User: The target is bacterial large ribosomal subunit protein uL24: MALRIRTDDEVLVITGKDKGKTGKVLRVEADRDRVYVAGINIRTKHVKPVPGSSEPGGIVKEEAPVHVSNVALVDPKDGKPTRIRSEVRDGKKVRIAVRSGEVI

The starting nanobody is: QVQLVESGGGLVQAGGSLRLSCAASGFTLPINGMAWYRQAPGKEREWVAAILVATDITKYADSVKGRFTISRDNAKNTVYLQMNSLKPEDTAVYYCYVYAGRKYWGQGTQVTVSA

A model of the two together, with the target as the first chain:
Amino acid sequence: MALRIRTDDEVLVITGKDKGKTGKVLRVEADRDRVYVAGINIRTKHVKPVPGSSEPGGIVKEEAPVHVSNVALVDPKDGKPTRIRSEVRDGKKVRIAVRSGEVI
Amino acid sequence: QVQLVESGGGLVQAGGSLRLSCAASGFTLPINGMAWYRQAPGKEREWVAAILVATDITKYADSVKGRFTISRDNAKNTVYLQMNSLKPEDTAVYYCYVYAGRKYWGQGTQVTVSA
């Protein structure tokens, strides 16, 4: 379906602890309906020091994936969440924000 | 208390430039998108330009493409509209708009372009 979320899209989190935040899609796991979104679902990983290394170890924060149903694409006209549809414009297939008609 | 404060309007001759600013403060929800609208006397308010906060993707109305540039300052929650090659048709009250869970409007700043 041409309406899927893609890398580099801006999405709004519509449920959960990050509700109301937006972020850039970093990676899509299409087979699991999950996406990684910059600054969203940050999890803390404790990395132990490696013996013989000058690296002291510590705390690493990274994005964990979120299910596509928990995010919405945003309308480029104002940043409000929007549904999208596929349309042909100038011989090219584009994603259109339903409410505004703007190309995403 | 949420506030949107526009500045930078004024009187300018055709062909001139102005830079509008809108400072956003008092928001408790994340700002997702920022935009400029304008309203000329006797006309409906029209969308001019917008910028998405997370990606900095910008969009422009056809009437202003190539002449206007929207930008923002992450550190100050401020959006700008650089308006070049101004025409009398650009005369309007310019409104700042922010989406952060709902729509917010500034009170507007007057831009007047004389021939």

Every structure and outcome here reflects a computational prediction rather than an experiment.

Numbering each chain sequentially, what does Pro30Leu do in the binder's CDR1?

Advisor: Pro30 rests against target Gly20 and Lys21. The swap is predicted to weaken binding greatly. No reliable pose emerges, perhaps because the loop needs proline's compact, rigid ring.

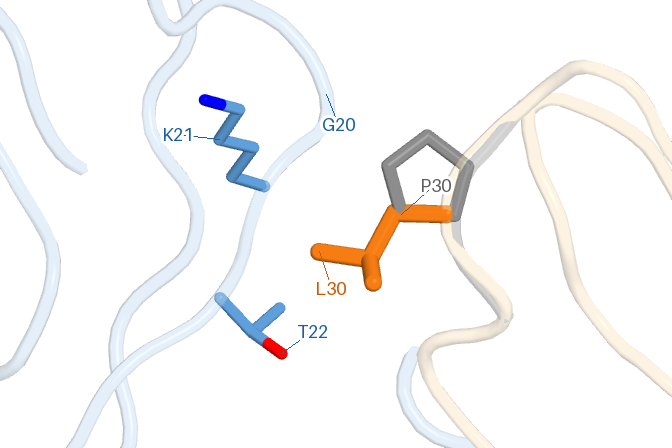
Pro30Leu is overlaid on the template's pose near target Gly20, Lys21 and Thr22, with the old side chain gray, the new orange and target residues blue. In every panel, a dashed line is a polar contact in that particular model; the discussion ignores those that don't recur across predictions.

User: What about Thr55Tyr in CDR2?

Advisor: Thr55 hydrogen-bonds to target Glu10 through both backbone and side chain, and touches target Lys24. This mutant is far inferior by the score. Its placement is uncertain; tyrosine probably cannot reproduce threonine's short-range hydrogen bond.

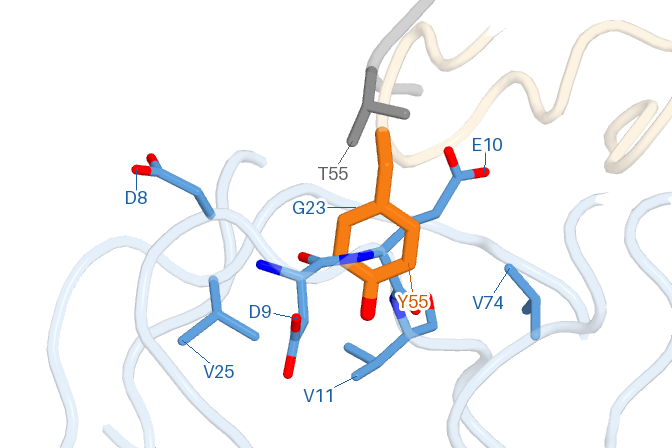
Thr55Tyr is overlaid near target Asp8, Asp9 and Glu10.

User: And Val53Tyr with Thr55Asn?

Advisor: Val53, also in CDR2, only grazes target Glu10, Thr55's partner. The pair is expected to reduce affinity sharply. Without a dependable pose, either added bulk or the loss of threonine could be responsible.

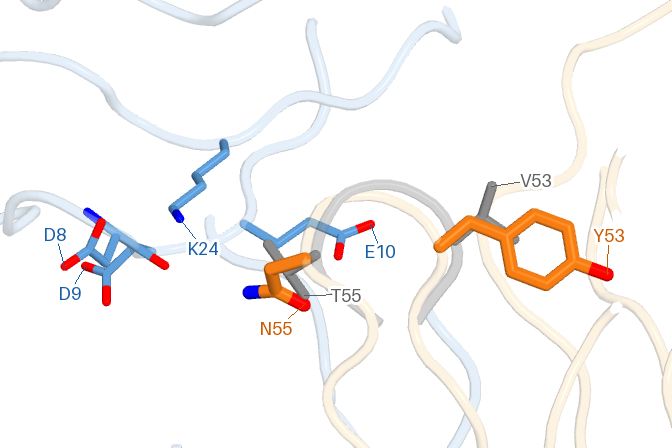
Val53Tyr and Thr55Asn are overlaid near target Glu10 and Lys24.

User: What does Gly33Ala do?

Advisor: Gly33, in CDR1, brushes target Asp78 and Gly79. The swap is predicted to strengthen binding, and this mutant becomes the template. Alanine's own contact remains faint, but binder Asn32 gains a hydrogen bond to the backbone of target Gly20, and binder Tyr97 shifts its bond from target Asp78's side chain to its backbone. Alanine may steady the loop by restricting its flexibility.

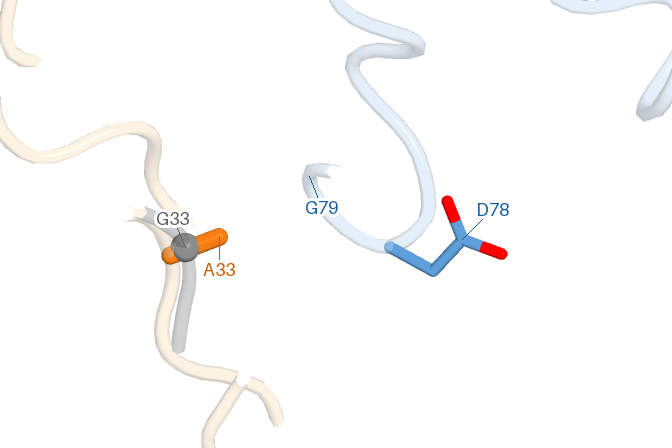
Gly33Ala appears beside target Asp78 and Gly79.

User: How do Ala54Val and Tyr97Val fare together?

Advisor: Ala54, in CDR2, lies against target Glu10, Thr22 and Gly23, bonding to Glu10 through its backbone. Tyr97, in CDR3, holds target Asp78. The combination is predicted to be highly deleterious. It yields no trustworthy complex; valine could be too wide at 54, too short at 97, or both.

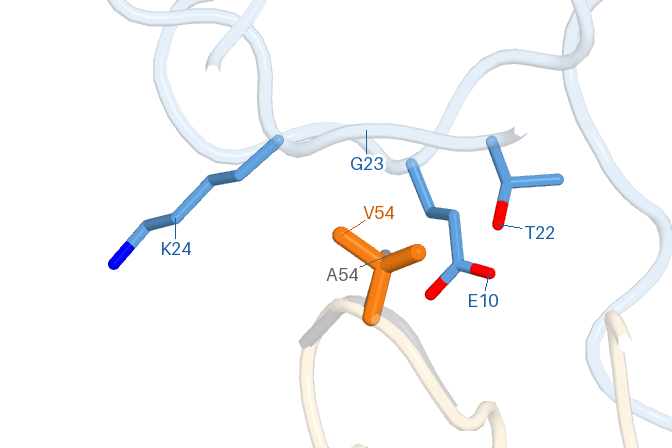
Ala54Val is overlaid near target Glu10, Thr22 and Gly23.

User: What about Asn32Tyr with Ala54Tyr?

Advisor: Asn32, in CDR1, hydrogen-bonds to target Gly20 and Thr22, and Ala54 touches that same threonine. These swaps are predicted to be very harmful. The binder has no clear placement, possibly because two large rings crowd a closely fitted surface.

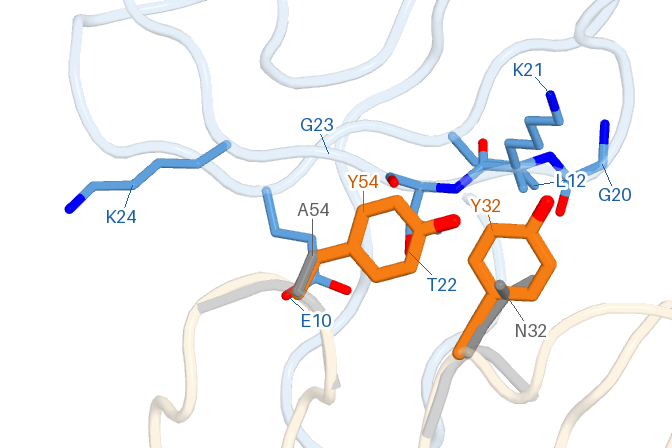
Asn32Tyr and Ala54Tyr are overlaid near target Glu10, Gly20 and Thr22.

User: And Tyr99Gln alone?

Advisor: Tyr99, in CDR3, covers target Gly79 and Lys80. Glutamine is expected to reduce affinity substantially. No convincing pose remains, suggesting that this target loop needs the ring's broad packing surface.

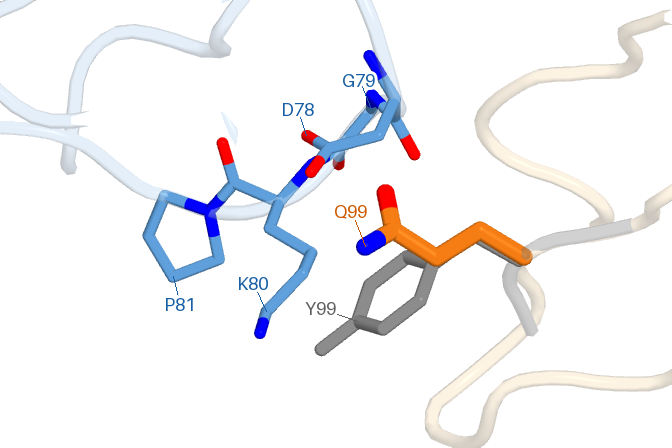
Tyr99Gln is overlaid near target Gly79, Lys80 and Pro81.

User: What happens with Ala33Asn and Ala35Trp in CDR1?

Advisor: Ala33 lightly touches target Asp78 and Gly79, while Ala35 skims target Lys77. The mutant is much inferior by the score. Its binding position is unresolved; light contact may not mean there is room for larger residues.

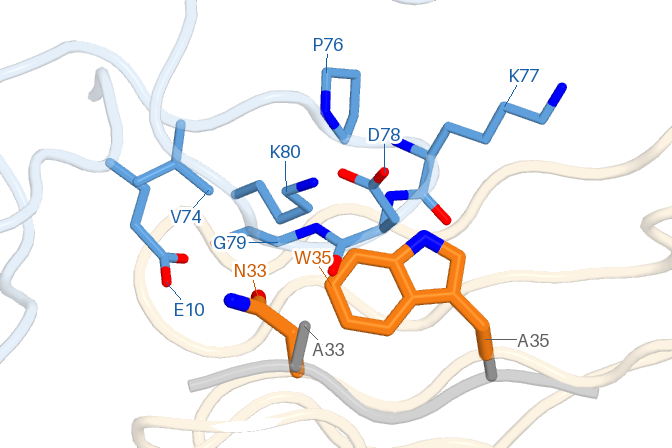
Ala33Asn and Ala35Trp are overlaid near target Lys77, Asp78 and Gly79.

User: How about Asp56Gly with Lys103Glu?

Advisor: Asp56, in CDR2, has no consistent target contact, and Lys103, in CDR3, sits near the similarly charged target Lys80. The pair is predicted to be beneficial, and both swaps join the template. Glu103 lies against that lysine and forms a salt bridge. Relief of repulsion is a plausible reason, although Gly56 may also contribute.

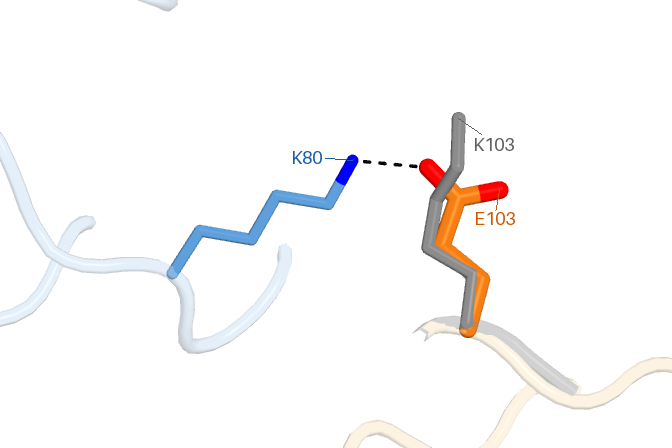
Lys103Glu appears beside target Lys80.

User: What do Pro30Ala and Tyr97Gln do?

Advisor: In this template, Pro30 touches target Lys21, and Tyr97 leans on target Asp78 while bonding to its backbone. The swaps are predicted to weaken binding. Ala30 just reaches target Gly20, Gln97 makes no lasting contact, and binder Asn32 loses both hydrogen bonds. The smaller residues probably loosen the fit, though their effects cannot be separated.

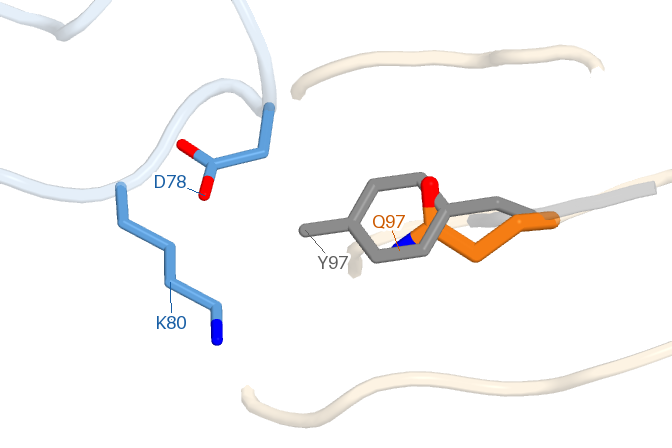
Tyr97Gln appears with target Asp78 and Lys80.

User: And Pro30Leu with Tyr99Arg?

Advisor: Pro30 meets target Lys21, and Tyr99 meets target Gly79 and Lys80. This mutant is expected to reduce affinity greatly. It cannot be placed reliably. Pro30Leu alone does similar damage in the starting design, so arginine's share is unclear.

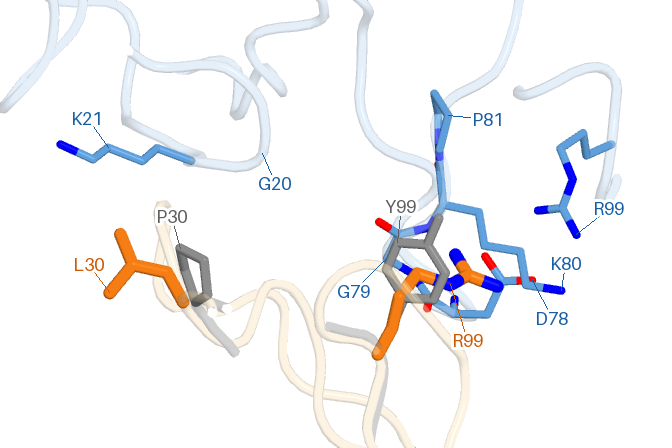
Pro30Leu and Tyr99Arg are overlaid near target Lys21, Gly79 and Lys80.

User: What about Leu52Val and Lys59Pro in CDR2?

Advisor: Leu52 nestles against target Glu10, Val74 and Pro76. Lys59 also touches that proline and hydrogen-bonds to target Val103's backbone. The pair is predicted to be strongly deleterious. The pose is doubtful; valine may fall short of the patch, while proline cannot supply lysine's bond and may distort the backbone.

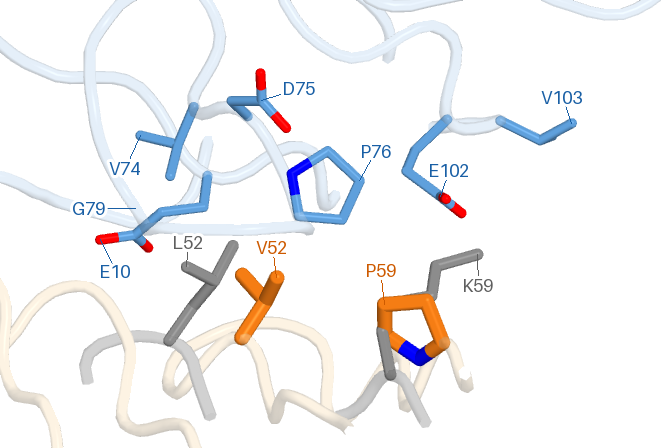
Leu52Val and Lys59Pro appear with target Val74, Pro76 and Val103.

User: How does Leu29Ser fare?

Advisor: Leu29, in CDR1, has no regular partner on the target. The swap is predicted to be neutral, and the template keeps leucine. Serine makes no persistent contact either, which likely explains the tolerance.

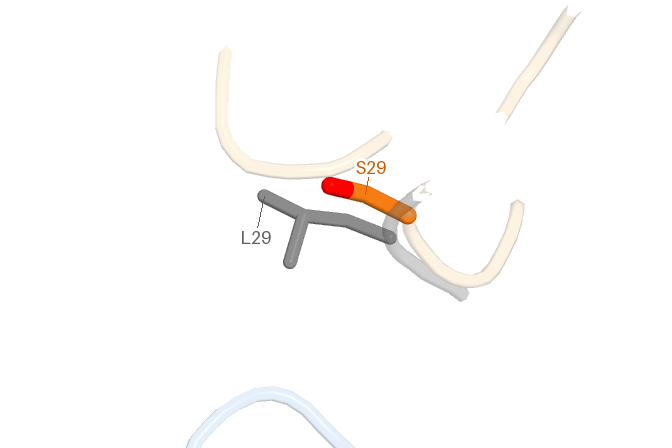
Leu29Ser appears with no target residue close enough to draw.

User: And Glu103Pro?

Advisor: Glu103 forms the salt bridge with target Lys80. Proline is predicted to be harmless, with no clear gain, so glutamate stays. Pro103 hardly reaches the lysine, making the bridge look dispensable. The earlier improvement may instead come from removing binder Lys103, from Asp56Gly, or from both.

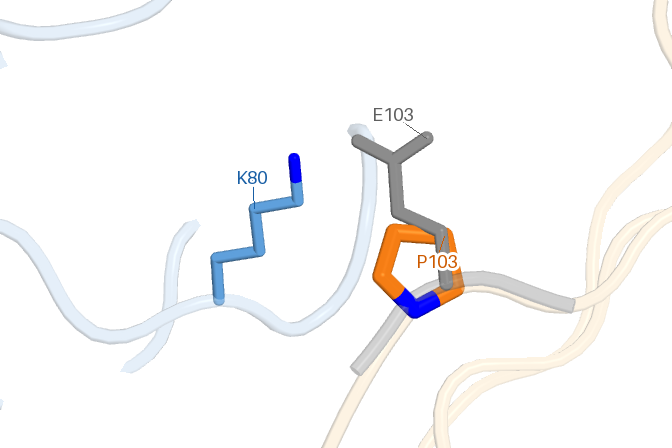
Glu103Pro appears beside target Lys80.

User: What does Leu52Ser do?

Advisor: Leu52 spans target Glu10, Val74 and Pro76. Serine is predicted to weaken binding severely. It hydrogen-bonds to Glu10 but gives up the packing, while binder Ala54 loses its hold on Glu10 and binder Asn32 its bond to target Thr22. Leucine's nonpolar bulk apparently helps seat both loops.

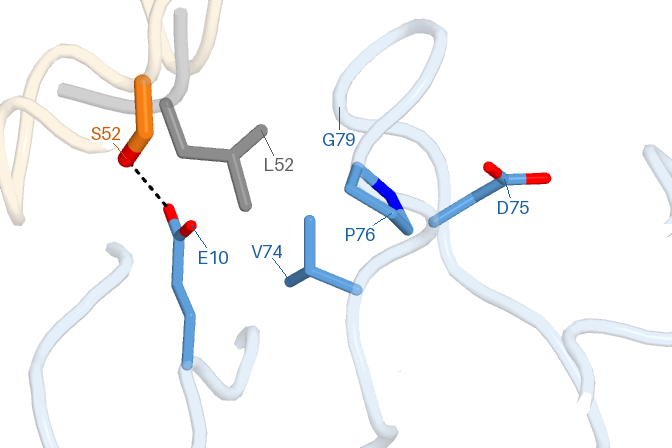
Leu52Ser appears with target Glu10, Val74 and Pro76.

User: How about Asn32Ser with Ala50Lys?

Advisor: Asn32 bonds to target Gly20 and Thr22, and Ala50, in CDR2, sits against target Lys77. The mutant is far inferior by the score. No credible pose results. Serine may be too short for those bonds, and the new lysine may crowd or repel the target's.

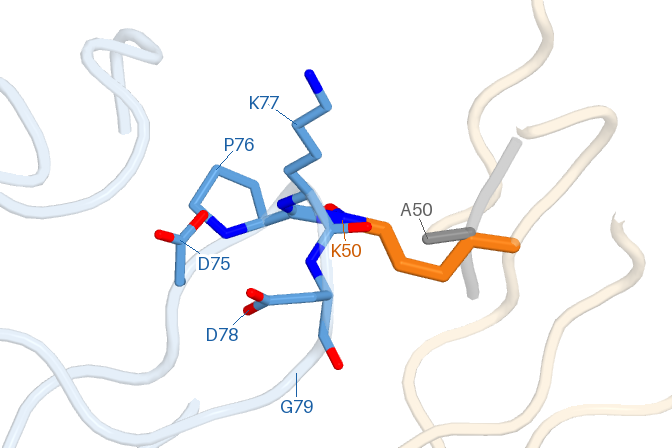
Ala50Lys appears near target Pro76, Lys77 and Asp78.

User: And Leu52Arg?

Advisor: This replaces the leucine touching target Glu10, Val74 and Pro76. It is predicted to be very harmful. Arginine forms a salt bridge with Glu10 and still touches Val74, but loses Pro76. Binder Asn32 and Ala54 lose their bonds to target Thr22 and Glu10, respectively, and binder Trp47 leaves target Glu102. As with serine, a new polar interaction seems unable to replace leucine's fit.

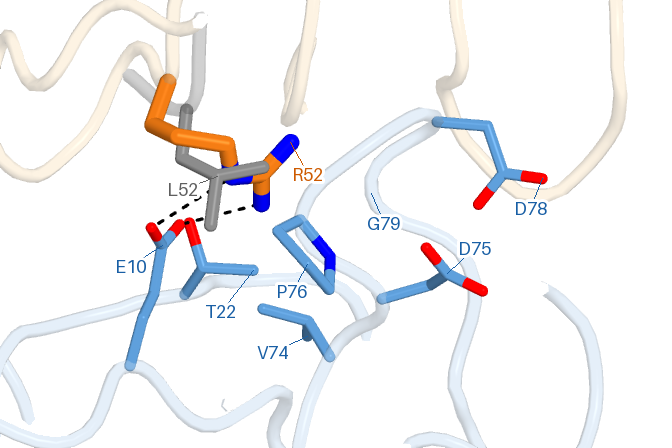
Leu52Arg appears with target Glu10, Val74 and Pro76.

User: Which design is best overall?

Advisor: The template carrying Gly33Ala, Asp56Gly and Lys103Glu, which has a confidently predicted interface and is far superior to the start by the score: QVQLVESGGGLVQAGGSLRLSCAASGFTLPINAMAWYRQAPGKEREWVAAILVATGITKYADSVKGRFTISRDNAKNTVYLQMNSLKPEDTAVYYCYVYAGREYWGQGTQVTVSA

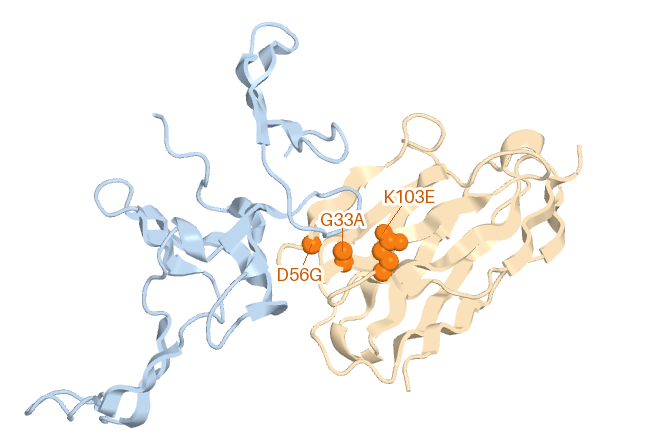
The final complex shows the target in pale blue and the binder in pale orange, with side chains that differ from the start as orange spheres.

User: What does this target want from a binder?

Advisor: The predictions favor a close fit around target Glu10, Gly20 to Lys24, and Val74 to Lys80. Single swaps most clearly support the binder's rigid Pro30, nonpolar Leu52, short hydrogen-bonding Thr55, aromatic Tyr99, and alanine over glycine at 33.

Paired swaps suggest, less firmly, keeping binder positions 35, 50 and 54 small and retaining Asn32, Lys59 and Tyr97 for their hydrogen bonds. Framework Trp47 contacts target Lys77 and Glu102, but no mutant tests it. Opposite target Lys80, an acidic or neutral residue appears suitable at binder position 103.

The predictions argue against adding bulk at snug positions, trading leucine's packing for a polar bond and, more tentatively, placing positive charge beside the target's lysines.